Researcher: The target is an NADPH-dependent FMN reductase from Thermoplasmata, possibly just one domain of it.

Target sequence: MKVTILCGSGHAGGSTERMCQVFSEVMESHGVASNIVRLSDLNILDYTGDHEYDDDMESLCRNMESTDLLVFATPIYFNGCSSILKRFIDRLNPYWGSDRSHPKYACAMMCGGSPRCEFSHARSEIKSAVNTVGMEWLGDVCLPGTDKGKIDEAKIREFADSIFNKL

Our starting point is an 84-residue minibinder: MEEIKESVREGIRQLKKNPNNTQAVIKGEGKLYKAKYRAKKLYASGKLKDPEEIKKFLKLVKAELEDLYKYGLVSEQLLKYLFS

Predicted structure:
Amino acid sequence: MKVTILCGSGHAGGSTERMCQVFSEVMESHGVASNIVRLSDLNILDYTGDHEYDDDMESLCRNMESTDLLVFATPIYFNGCSSILKRFIDRLNPYWGSDRSHPKYACAMMCGGSPRCEFSHARSEIKSAVNTVGMEWLGDVCLPGTDKGKIDEAKIREFADSIFNKL
Amino acid sequence: MEEIKESVREGIRQLKKNPNNTQAVIKGEGKLYKAKYRAKKLYASGKLKDPEEIKKFLKLVKAELEDLYKYGLVSEQLLKYLFS
């Protein structure tokens, strides 16, 4: 059982990264191998319809073939995913109608600075990508009001435990 | 071509150095993939006279690539791509 957590933030040490760390700690406490991948540290070019790209996306996809659970972690900007995560999502286009190996399960973690942050649009976009690839959606957690840096870690731990129970 | 060959060497070094770090493995494998991709593009553009130059170089490090495959650090599909 292997978990890959896609951190869609460009900010080291931010709320998104902290959510990833807490989720990973819970998975490891259950004996599940967990890895955080910072998408901003990879070179992922925009989707152009080409069959090959001069970037890291193919290597990421090959590593995901051995992943059982794919976790999408993103800050919310303008009611949507970060541009970094959206670029990764767009590059999943070749999975549409293919038999390419992919993770079995997916879930999401989203955070927004405002206490009134909207999550429904980002959730819908991530779920659409998950369904197109053929992964089973296990749910999401949303943390509003993160402007001051500290996040509700207990809520992430509860979410991670609930996801583990579905694996 | 020298930059491309150095990318191969760096990819191998990175995979050997950080075999348990998923981020580092993705980046190291990425260097191998990009080296082959870039050599193919140089040949297609007419900037590379010998289309087999990258494969000849990869054969010099084949034992190291096979060791990386044995330890799960390089996929079978990547090896096929590199030596195609």
């Amino acid at each position: 059982m292997k978990v890959t957590i896609l951190c869609g933030s460009g900010h080291a040490g931010g709320s998104t990264e902290r959510m990833c760390q807490v989720f990973s700690e819970v998975m490891e406490s259950h004996g599940v191998a967990s890895n955080i991948v910072r998408l901003s540290d990879l070179n992922i070019l925009d989707y152009t319809g080409d069959h090959e790209y001069d970037d890291d996306m193919e290597s990421l996809c090959r590593n995901m073939e051995s992943t059982d659970l794919l976790v999408f972690a993103t800050p919310i900007y303008f009611n949507g995913c970060s541009s970094i995560l959206k670029r990764f999502i767009d590059r999943l286009n070749p999975y549409w109608g293919s038999d390419r190996s992919h993770p079995k399960y997916a879930c999401a973690m989203m955070c927004g600075g405002s206490p009134r942050c909207e999550f429904s649009h980002a959730r819908s976009e991530i779920k659409s990508a998950v369904n197109t690839v053929g992964m089973e959606w296990l749910g999401d957690v949303c943390l509003p009001g993160t402007d001051k840096g500290k996040i509700d870690e207990a809520k992430i731990r509860e979410f991670a435990d609930s996801i583990f129970n579905k694996l | 071509m020298e930059e491309i060959k150095e990318s191969v060497r760096e990819g191998i070094r990175q995979l050997k150095k950080n075999p348990n770090n998923t981020q580092a493995v993705i980046k190291g494998e990425g260097k191998l993939y990009k080296a082959k991709y870039r050599a193919k593009k140089l040949y297609a553009s007419g900037k590379l006279k010998d289309p087999e130059e990258i494969k000849k170089f990869l054969k010099l490090v084949k034992a190291e690539l096979e060791d990386l495959y044995k330890y799960g650090l390089v996929s079978e599909q990547l090896l096929k791509y590199l030596f195609s």

Where does it sit?

Modeller: Mainly, its second helix lies across a target strand around V37, an acidic loop from E52 to D55, and the helix bearing S59 and R62. Every structure and outcome discussed here is computed, not measured.

Researcher: After the binder's K to R mutation at position 27, does binding go down?

Modeller: Yes, predicted binding goes down. K27, in helix 2, rests against target L42, and with arginine there is no reliable pose. The charge is unchanged, so the bulkier tip may be responsible.

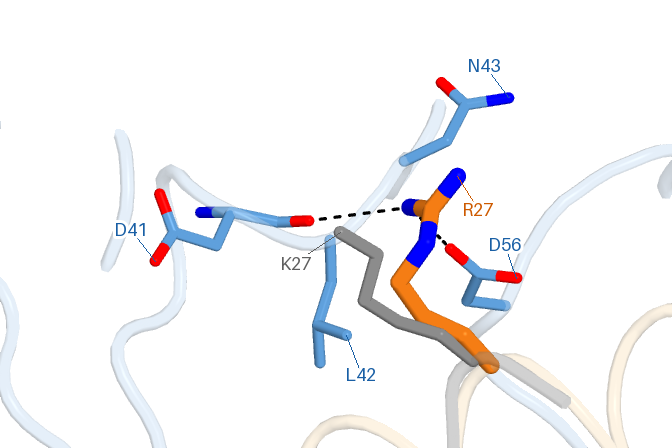
K to R at position 27 near target D41, L42, N43 and D56, with the old side chain gray, the new one orange and target residues blue. These views use one predicted model apiece and draw its polar contacts as dashes; a bond that most other predictions lack is treated as absent in the text.

Researcher: Do G to E at position 30 and K to M at position 34 together reduce affinity?

Modeller: Yes, predicted affinity decreases sharply, and the binder's placement becomes uncertain. G30's backbone hydrogen-bonds to target S59, while K34 forms a salt bridge with target D56. Adding an acid and removing a base probably suits this acidic patch poorly, though the two effects can't be separated.

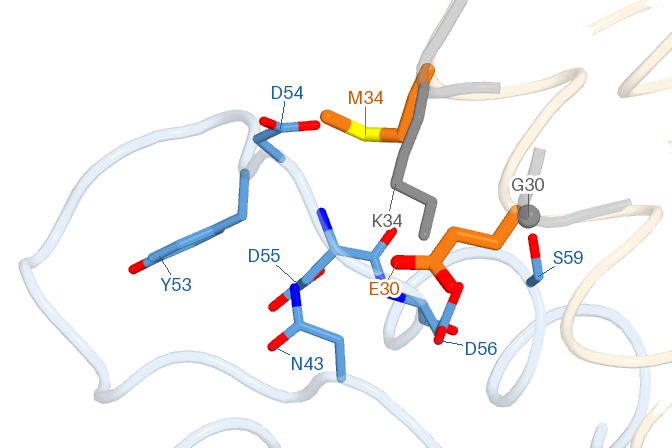
G to E at position 30 and K to M at position 34, overlaid on the earlier pose, with target D54, D55, D56 and S59.

Researcher: How's binding affected by Y to R at position 81?

Modeller: Negatively, in the prediction. Y81, in helix 4, only grazes target E52. Arginine makes a salt bridge with target E65 but also presses against the positive R62, and binder Q77 stops packing there. Repulsion may outweigh the new pairing.

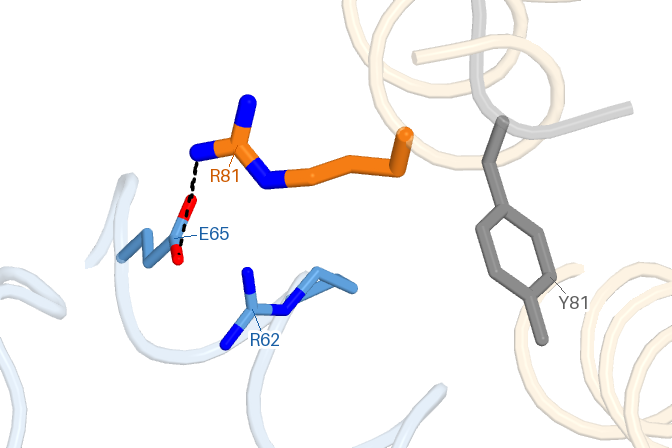
Y to R at position 81 with target R62 and E65, the old binder overlaid on the new pose.

Researcher: Does Q to L at position 23 make the binder less effective?

Modeller: Yes, it is expected to bind less well. Q23 lies against target V37 and hydrogen-bonds to the backbone of target R38. Leucine cannot make that bond and packs against target D41 and L42 instead, apparently a poor exchange.

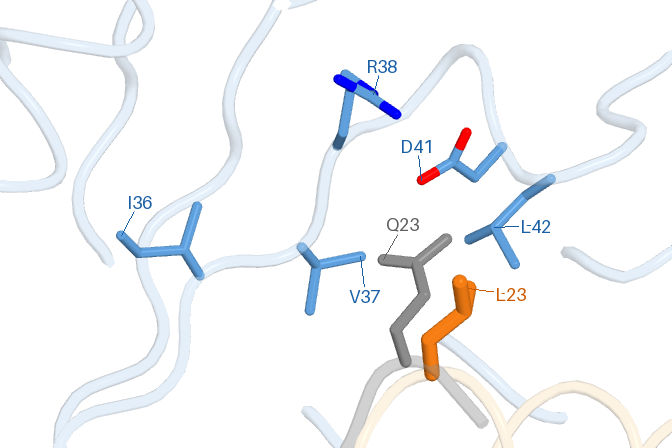
Q to L at position 23 with target V37, R38, D41 and L42.

Researcher: Describe the change from E to M at position 29 plus R to K at position 38.

Modeller: Predicted affinity falls steeply, leaving no dependable pose. E29 only brushes target S59, whereas binder R38 forms a salt bridge with target D54. Shorter lysine might hold that bridge less well, but either mutation could be responsible.

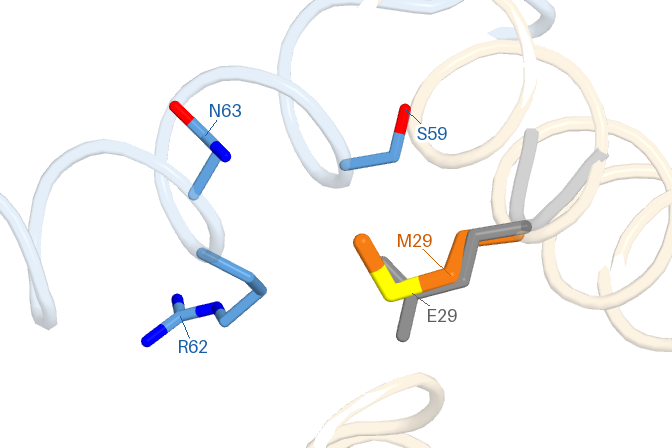
E to M at position 29 with target S59, R62 and N63.

Researcher: How does the variant with I to F at position 26 rank against the working design?

Modeller: Far below it in predicted binding. I26 nestles among target V37, L42, S59, L60 and N63. With phenylalanine the binder finds no convincing placement, suggesting that this largely hydrophobic pocket cannot take the ring.

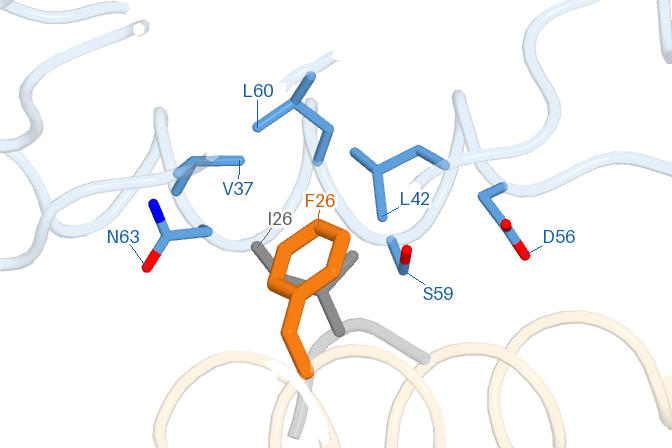
I to F at position 26 among target V37, L42, S59, L60 and N63.

Researcher: After E to K at position 29, does binding drop?

Modeller: Yes, modelled binding drops. Both side chains merely skim target S59, whose hydrogen bond moves from the backbone of binder G30 to that of I26. These contacts don't explain the loss.

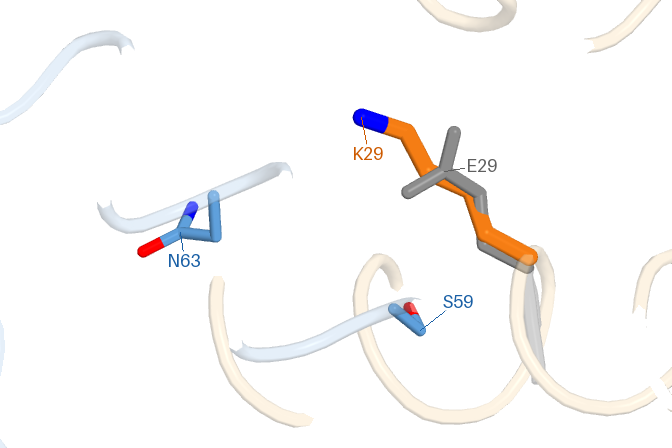
E to K at position 29 with target S59 and N63.

Researcher: Does K to E at position 40 reduce affinity?

Modeller: Yes, computed affinity decreases greatly. K40 forms a salt bridge with target E52, and the variant has no trustworthy pose. Reversing the charge probably turns attraction into repulsion.

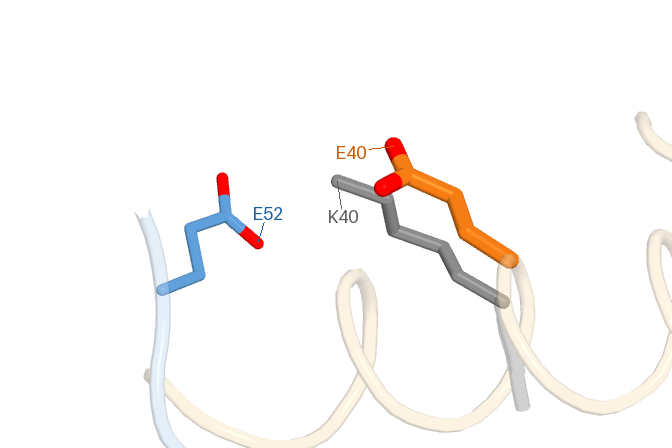
K to E at position 40 with target E52.

Researcher: How's binding affected by Q to Y at position 23?

Modeller: Negatively, the prediction says, and the pose is unresolved. Like leucine, tyrosine lacks the amide with which glutamine reaches the backbone of target R38, which may explain both results.

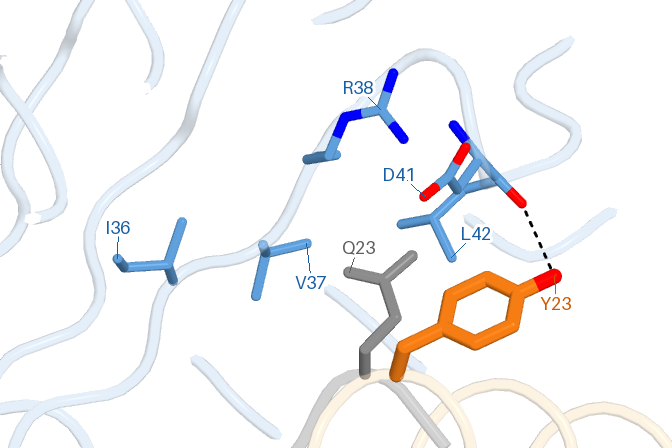
Q to Y at position 23 with target V37, R38, D41 and L42.

Researcher: Do K to R at position 34 and L to A at position 42 make the binder less effective?

Modeller: No, it is predicted to bind better, and this becomes the working design. R34 keeps lysine's packing against target D54 and D55, adds target N43, and bridges to D54 instead of D56. Binder position 42 has no consistent target contact with either residue. Arginine's broad charged tip plausibly suits the acidic loop, but neither mutation is tested alone.

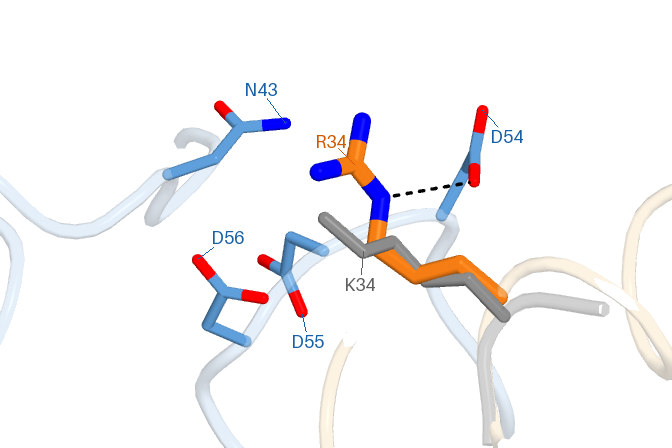
K to R at position 34 with target N43, D54, D55 and D56.

Researcher: Describe the change from S to G at position 75.

Modeller: Predicted affinity rises, so the mutation is kept. S75, in a binder loop, has no stable target contact, and glycine only just reaches target R62. Elsewhere, binder E29 now packs against and hydrogen-bonds to target S59, whose backbone partner switches from G30 to I26. A more flexible loop may let the binder settle better.

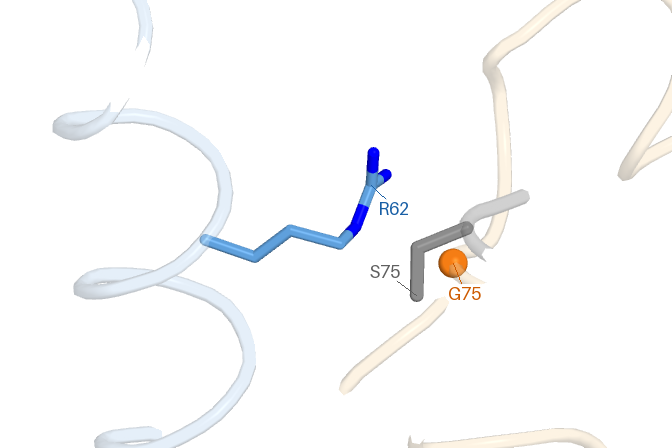
S to G at position 75 with target R62.

Researcher: How does L to F at position 73 rank against the working design?

Modeller: Far below it in modelled binding. The backbones of binder G72 and L73 hydrogen-bond to target R62. With phenylalanine both bonds disappear, as do E29's contacts with target S59. The ring probably displaces the loop.

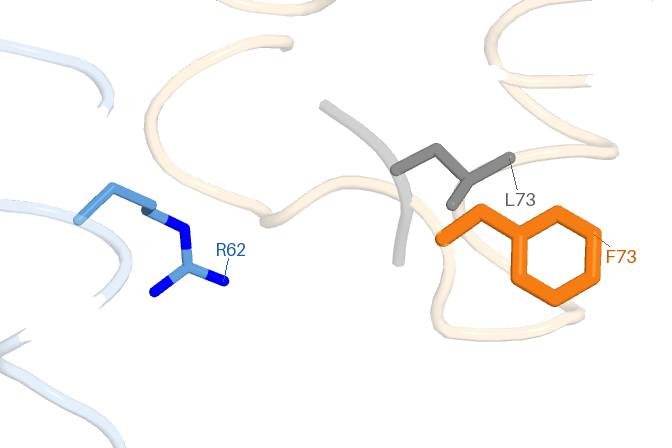
L to F at position 73 with target R62.

Researcher: After E to L at position 29 and G to Q at position 30, does binding go down?

Modeller: Yes, predicted binding goes down heavily, with no settled pose. By now E29 hydrogen-bonds to target S59 and forms a salt bridge with target R62, and leucine can do neither. Glutamine also adds bulk where G30 skims target D55, D56 and S59. Either could matter.

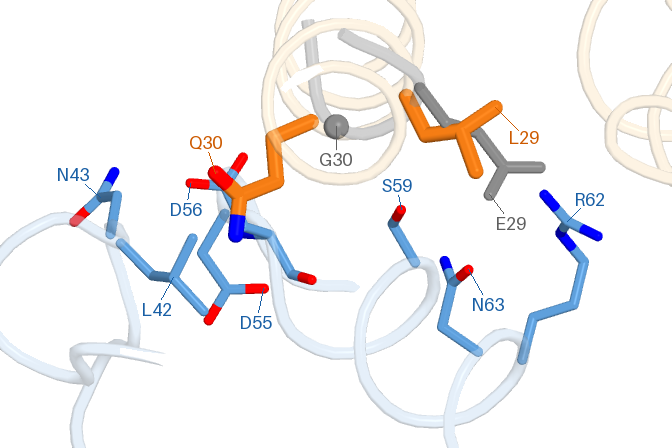
E to L at position 29 and G to Q at position 30, overlaid on the earlier pose, with target D55, D56, S59 and R62.

Researcher: Do G to H at position 30 and G to W at position 75 reduce affinity?

Modeller: Yes, expected affinity decreases sharply, and no clear binding arrangement emerges. Both glycines lie close to the target, G30 by S59 and G75 by R62, so rings may crowd either spot.

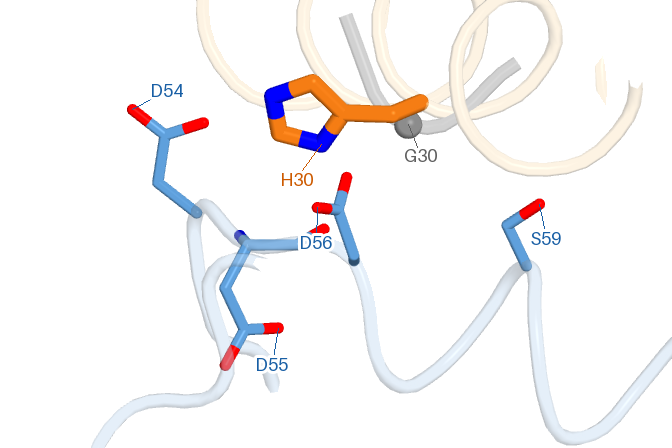
G to H at position 30 with target D54, D55, D56 and S59.

Researcher: How's binding affected by Q to R at position 77?

Modeller: Positively, in the prediction, and the mutation is retained. Q77, in helix 4, now makes only glancing contact with target E58 and R100. Arginine forms a salt bridge with target E65 and packs against R100, gains that seem to outweigh the nearby like charge.

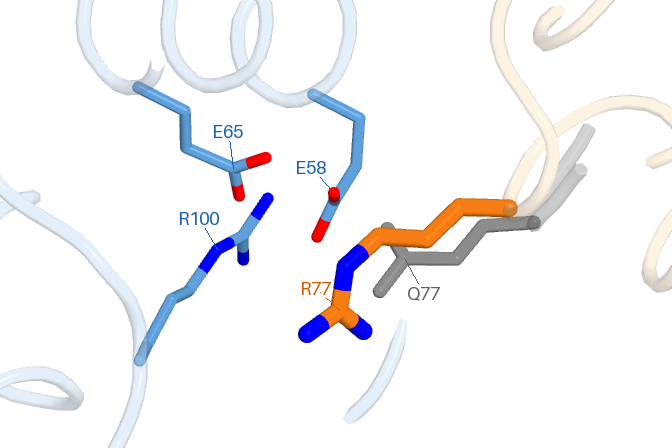
Q to R at position 77 with target E58, E65 and R100.

Researcher: Which design is best overall?

Modeller: That last variant, with a confidently modelled interface and far better predicted binding than the start. It carries K to R at position 34, L to A at position 42, S to G at position 75 and Q to R at position 77.

Final sequence: MEEIKESVREGIRQLKKNPNNTQAVIKGEGKLYRAKYRAKKAYASGKLKDPEEIKKFLKLVKAELEDLYKYGLVGERLLKYLFS

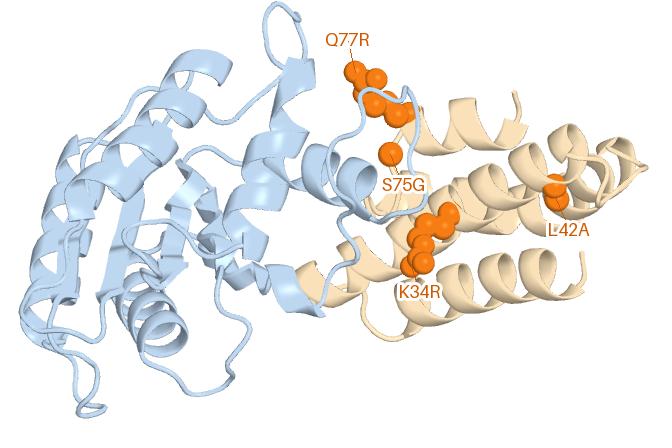
The final complex, target pale blue and binder pale orange, with side chains that differ from the start as orange spheres.

Researcher: What does this target want from a binder?

Modeller: The predictions favor isoleucine at binder position 26 in the pocket by target V37 and L60, flanked by glutamine at 23 for the strand's backbone and lysine at 27 against target L42. They favor positive side chains at 34, 38 and 40 facing the acidic loop, where binder Y37 also packs. Binder E29 and the backbone at 72 and 73 hold target R62, while arginine at 77 reaches target E65.

They disfavor aromatic rings at 23, 26 and 73, an acid at 40, and arginine at 27 or 81. Glycine looks safest at 30 and 75, although bulkier replacements for those glycines appear only alongside another mutation.